Researcher: How does a small helical binder grip a site made of loops, where polar side chains and backbone mix with greasy groups? The target is a calcineurin-like phosphoesterase domain-containing protein from Desulfoluna, possibly just one domain: MQILLLSDIHGHTEHLVKLQDAIEKADLVCLCGDLTSFQGPAAALRVVEAVKKPLDQIVAVSGNCDEKAVEESLTRKGVGIHGRVRQMGGVSLLGLGGSLITPFGTPNEYREEELASVLERAMEETPATPPLVLVSHQPPWESCADLLASGVHAGSRAVAEFIDTHRPVACLTGHIHESCGIEKQNGTLIVNPGALAQGRYARVVVTKKGAEAELGTL

The starting minibinder has 88 residues: SPNWMSMTSKELAKEIKKAIKEKFPEEAPEYLKAVAYLQKEKGFSKRSYLIIISYVVADPEQFGRIMKYVAPKAKGITEKEVAELFDG

Modeller: It has to bury nonpolar surface without leaving polar groups short of partners. All structures and binding changes here come from a model judging predicted interfaces, not from measurement. Each mutant is compared with the template, the best design so far.

Researcher: What does Glu61→Asp/Tyr69→Gln do in the binder's fourth helix?

Modeller: It is predicted to diminish binding. An acid shortens and an aromatic ring becomes an amide, but neither this mutant nor the start docks reliably, so contacts offer no explanation.

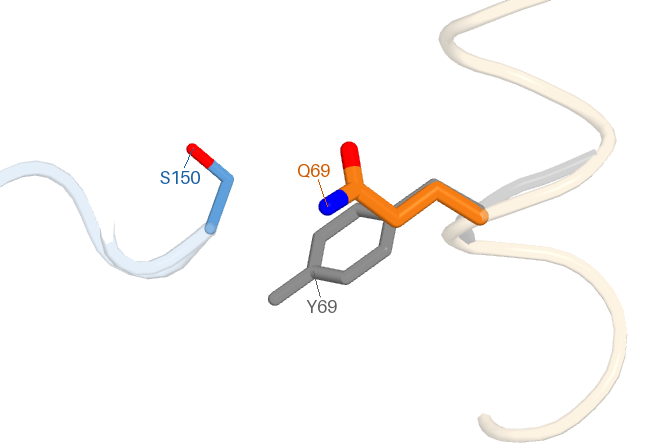
Tyr69→Gln near target Ser150, with the old binder laid onto the new pose, the old side chain gray, the new orange and target residues blue. Each close-up shows one of several predicted models, with close polar atoms joined by dashes; the discussion ignores those that don't recur across predictions.

Researcher: And Asp59→Glu, in a binder loop?

Modeller: Predicted affinity is lower. The same charge reaches one carbon farther, with the binder's placement still uncertain.

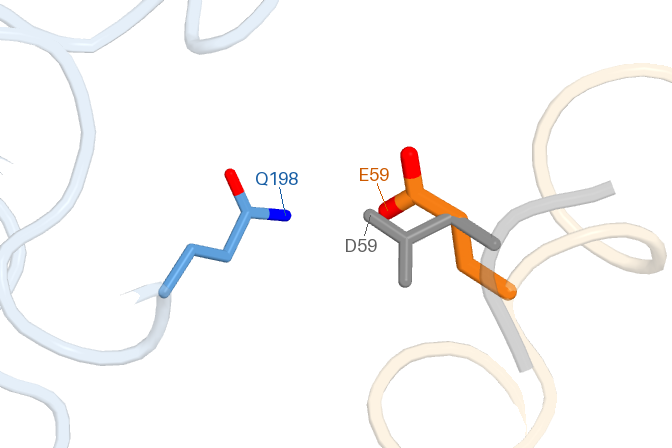
Asp59→Glu with target Gln198.

Researcher: What about Arg65→Tyr, in the fourth helix?

Modeller: That mutant is less likely to bind, by the model. A flexible cation becomes a neutral ring, but there is no trustworthy pose to interpret.

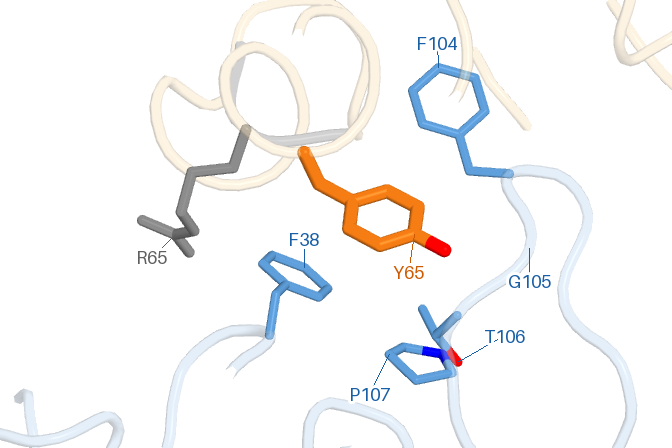
Arg65→Tyr overlaid near target Phe38, Phe104 and Pro107.

Researcher: How does Arg65→Lys/Tyr69→Arg fare?

Modeller: It is expected to be a weaker binder. Both positions now carry positive charge, and the docking stays unresolved.

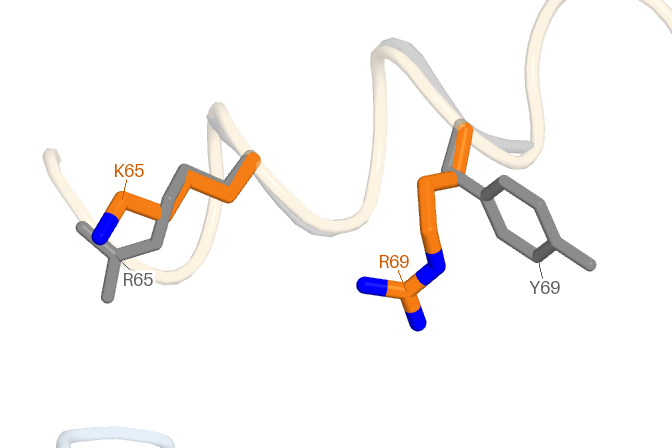
Arg65→Lys/Tyr69→Arg overlaid, with no target residue close enough to draw.

Researcher: And Arg65→Val/Tyr69→Leu?

Modeller: The pair is predicted to destabilize the complex. Aliphatic side chains here do not settle the pose either, and the start remains the template.

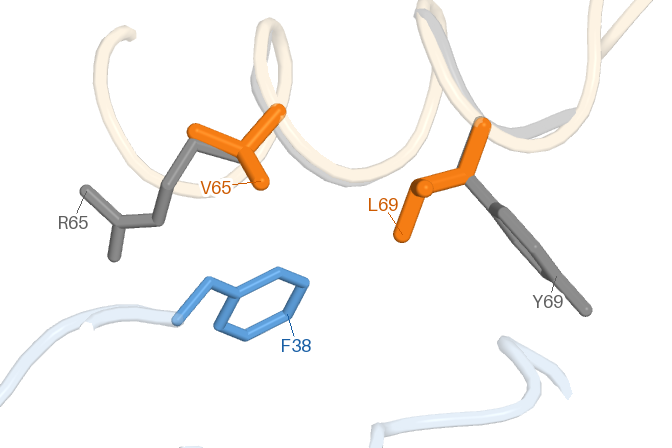
Arg65→Val/Tyr69→Leu overlaid near target Phe38.

Researcher: What happens with Lys21→Glu/Ile51→Thr, in the first and third helices?

Modeller: Predicted affinity is far higher, and both swaps enter the template. One reverses a charge; the other replaces a greasy branched side chain with a smaller one bearing a hydroxyl. Neither new residue holds a consistent target contact in this mutant, so contacts do not explain the gain, and neither swap can take sole credit.

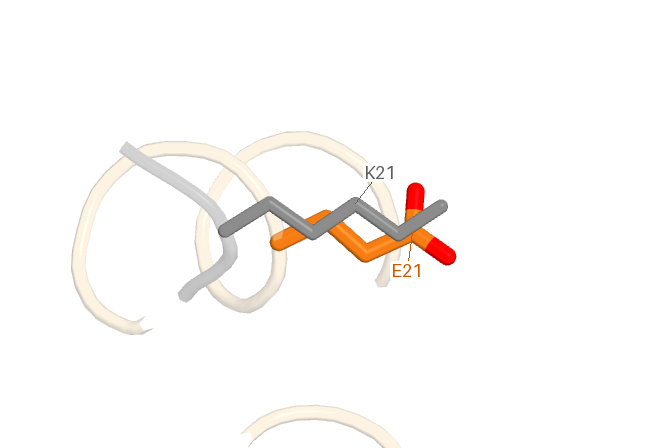
Lys21→Glu, with no target residue close enough to draw.

Researcher: What about Lys42→Leu, in the second helix?

Modeller: It is predicted to diminish binding. Lysine rests against target Pro103 and hydrogen-bonds to the backbone of target Thr102. Leucine keeps the proline contact, but its side chain cannot donate a hydrogen bond, which may account for the loss.

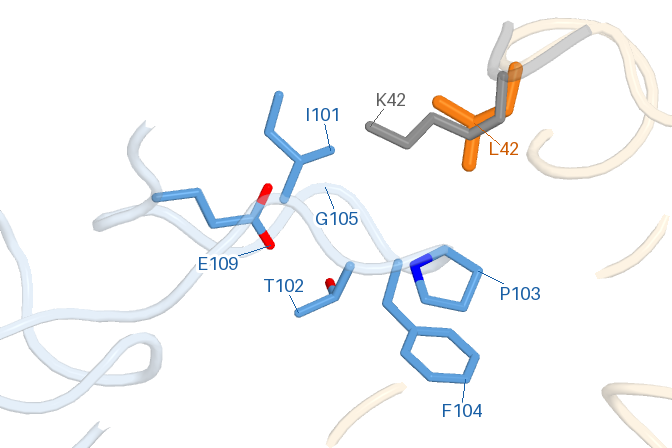
Lys42→Leu beside target Thr102, Pro103 and Phe104.

Researcher: And Glu41→Gln/Lys42→Leu?

Modeller: This is expected to be a much weaker binder. Leu42 again keeps only the contact with target Pro103. Binder position 41 makes no lasting contact as acid or amide, so the apparent extra cost of neutralizing it may be indirect.

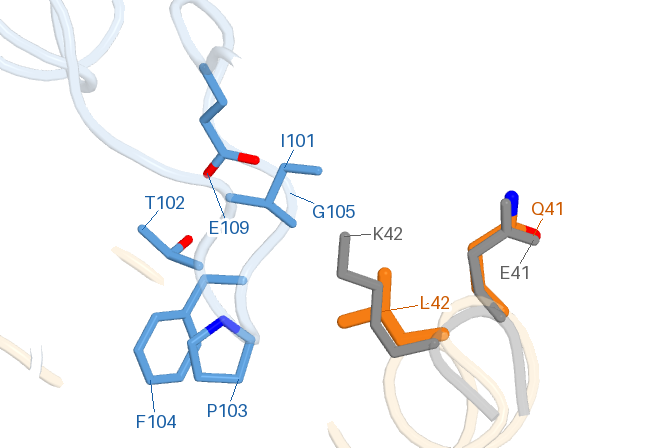
Glu41→Gln/Lys42→Leu with target Thr102, Pro103 and Phe104.

Researcher: How about Lys42→Met/Lys73→Ala, in the second and fourth helices?

Modeller: Predicted affinity is far lower. The swaps remove the amine that bonds to target Thr102 and a lysine that grazes target Gly105, and the binder no longer docks convincingly. Losing either positive side chain could be responsible.

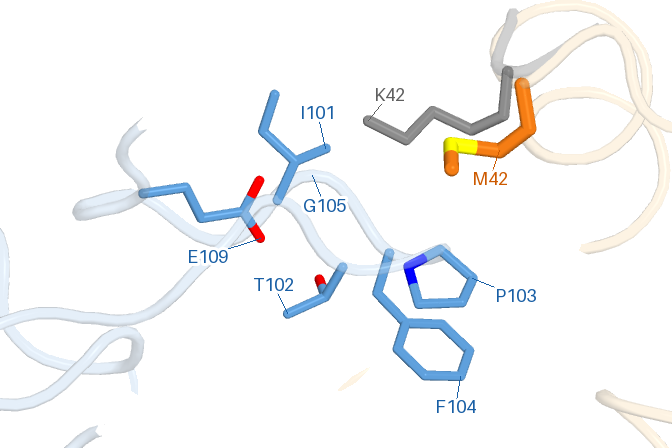
Lys42→Met laid onto the earlier pose, near target Thr102, Pro103 and Gly105.

Researcher: What does Ile52→Trp/Arg65→Thr do?

Modeller: It is predicted to destabilize the complex severely. In the template, third-helix Ile52 lies against target Pro103, while Arg65 meets target His10 and hydrogen-bonds to target Ser37. The mutant has no dependable pose. Tryptophan may crowd the proline, or threonine may lack arginine's reach.

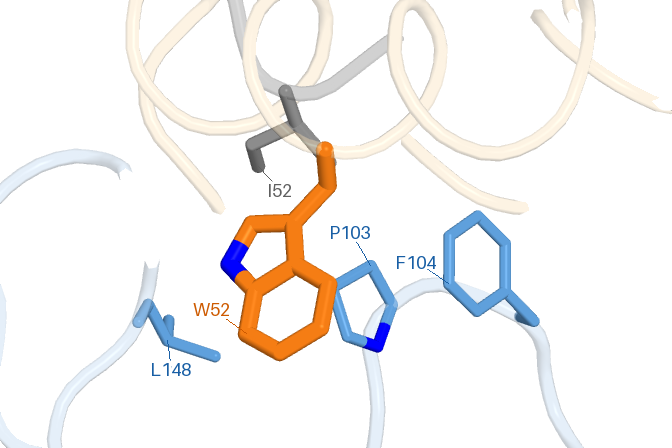
Ile52→Trp with target Pro103, Phe104 and Leu148.

Researcher: And Lys80→Glu, in the fifth helix?

Modeller: Predicted binding is essentially unchanged, so the template keeps lysine. Neither side chain steadily engages the target, which probably explains why reversing the charge is tolerated.

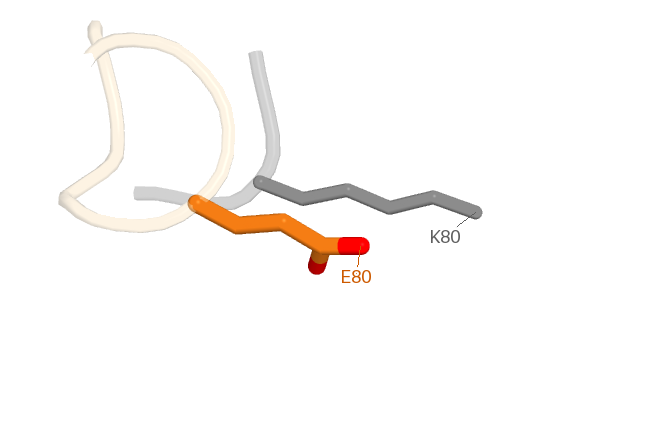
Lys80→Glu, with no target residue close enough to draw.

Researcher: What about Ile53→Leu, in the third helix?

Modeller: The mutant is far less likely to bind, by the model. Isoleucine only brushes target Phe104, yet with leucine the pose becomes uncertain. So light a contact hardly explains this; moving the side chain's branch might disturb the binder's own packing.

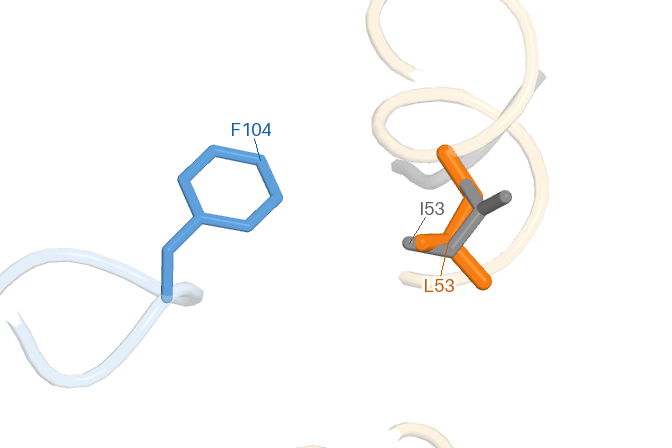
Ile53→Leu with target Phe104.

Researcher: How does Glu61→Asp fare alone?

Modeller: Predicted affinity holds about level, and glutamate stays. The shorter acid loses a hydrogen bond to target His12, suggesting that this bond adds little, perhaps because water can replace it.

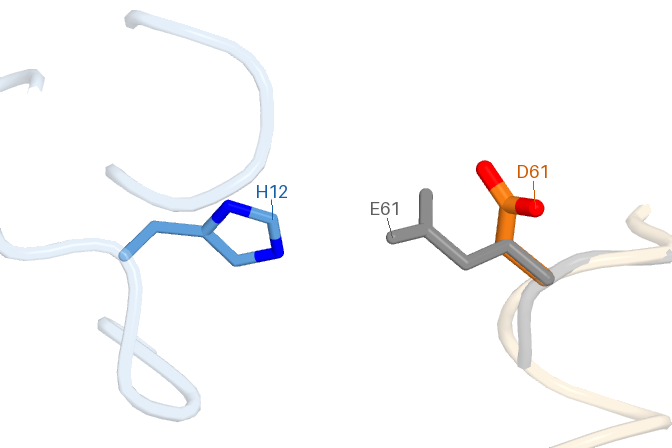
Glu61→Asp with target His12.

Researcher: And Lys42→Met/Tyr69→Leu?

Modeller: Together they are predicted to diminish binding sharply. Methionine cannot make lysine's bond to target Thr102, and leucine replaces a ring that lies against target Phe38 and Pro107. No reliable pose remains, and the two effects cannot be separated.

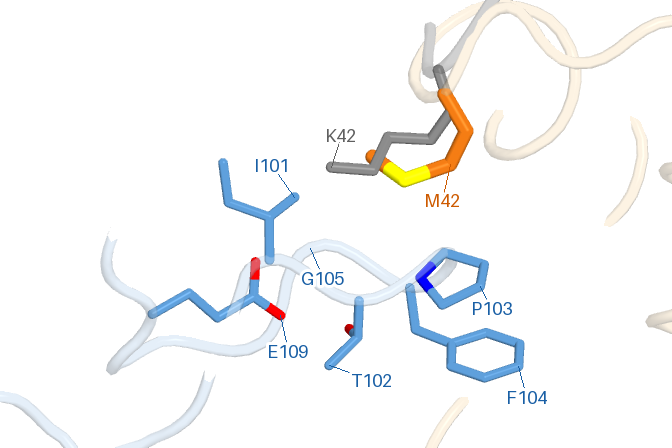
Lys42→Met laid onto the earlier pose, beside target Thr102, Pro103 and Phe104.

Researcher: What happens with Lys73→Val?

Modeller: It is expected to be a far weaker binder. Lysine's glancing contact with target Gly105 seems too small to explain why the docking becomes uncertain. The charge may matter, since the mutant with alanine here also fares badly, though that one carries a second swap.

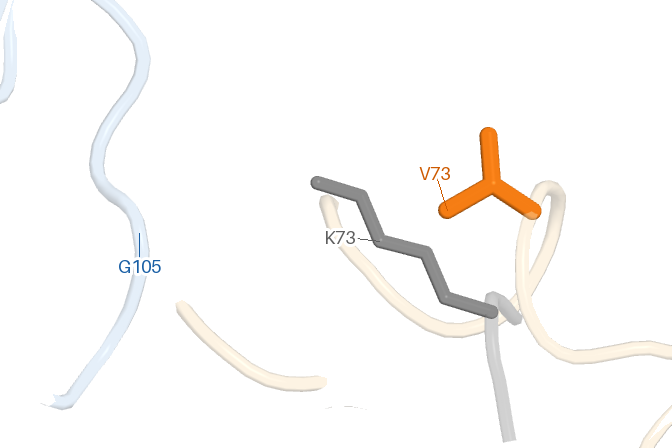
Lys73→Val with target Gly105.

Researcher: And Tyr69→Arg alone?

Modeller: It is predicted to boost binding greatly, and joins the template. Arginine keeps tyrosine's contacts with target Phe38 and Pro107 and adds a hydrogen bond to the backbone of target Gly105. Its long stem and hydrogen-donating tip plausibly suit a nonpolar patch bordered by backbone.

The pose also shifts. Binder Trp4 now meets target Ala149 and Ser150, and binder Met5 meets that serine too. Binder Lys42 and Tyr49 lose their hydrogen bonds to the target backbone at Thr102 and Pro103, respectively, and binder Tyr55 leaves target Ala149. The gain may reflect this whole rearrangement. The same swap loses on the starting design alongside Arg65→Lys, so its value seems to depend on context.

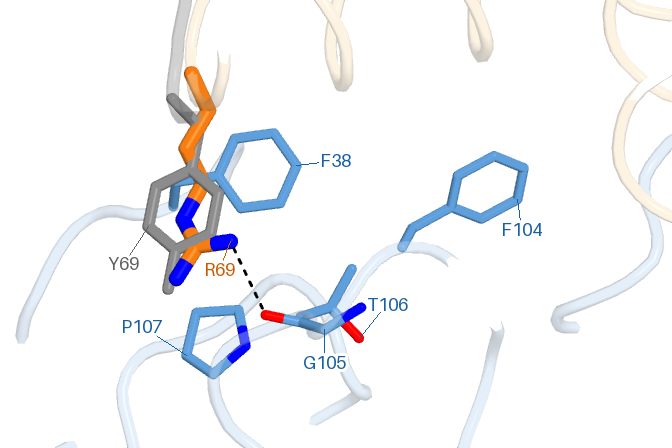
Tyr69→Arg with target Phe38, Gly105 and Pro107.

Researcher: Which design comes out best overall?

Modeller: The one carrying Lys21→Glu/Ile51→Thr/Tyr69→Arg, with a confidently modelled interface and far higher predicted affinity than the start: SPNWMSMTSKELAKEIKKAIEEKFPEEAPEYLKAVAYLQKEKGFSKRSYLTIISYVVADPEQFGRIMKRVAPKAKGITEKEVAELFDG

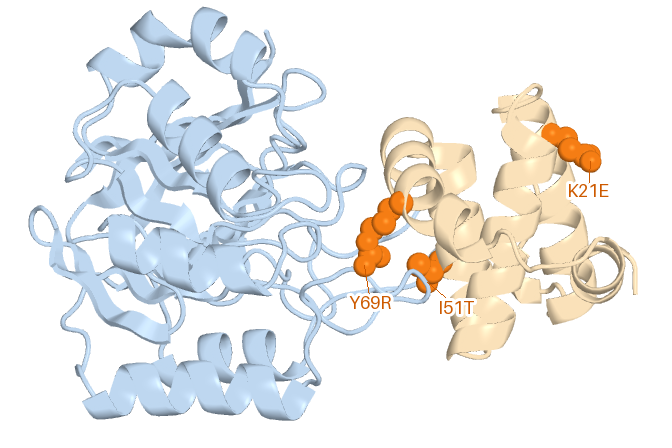
The final complex, with the target pale blue, the binder pale orange and side chains that differ from the start as orange spheres.

Researcher: So what does this target want from a binder?

Modeller: The predictions favor a largely nonpolar cradle around target Pro103 and Phe104. Binder Leu38, Ile52, Tyr55, Phe63 and Ile66 surround the phenylalanine, while Lys42, Phe44, Ser48, Ile52 and, in this final pose, Thr51 meet the proline.

Hydrogen-bonding side chains flank that cradle. Binder Arg47 bonds to the backbone of target His153, binder Ser54 to target Ser150, binder Asp59 to target His177 and Gln198, and binder Gln62 to target His10. Most of these positions are never swapped, so their roles rest on the modelled structure.

Among the swapped binder positions, the predictions favor Glu21 and Thr51 together and, on that background, arginine at 69 to combine packing with a backbone bond. They favor keeping lysine at 42 and 73 and isoleucine at 53, with less direct support for Glu41, Ile52, Asp59 and Arg65. They tolerate a shorter acid at 61 and a reversed charge at 80. They argue against trading Lys42 or Lys73 for nonpolar side chains, and against assuming that a residue with little target contact is free to change.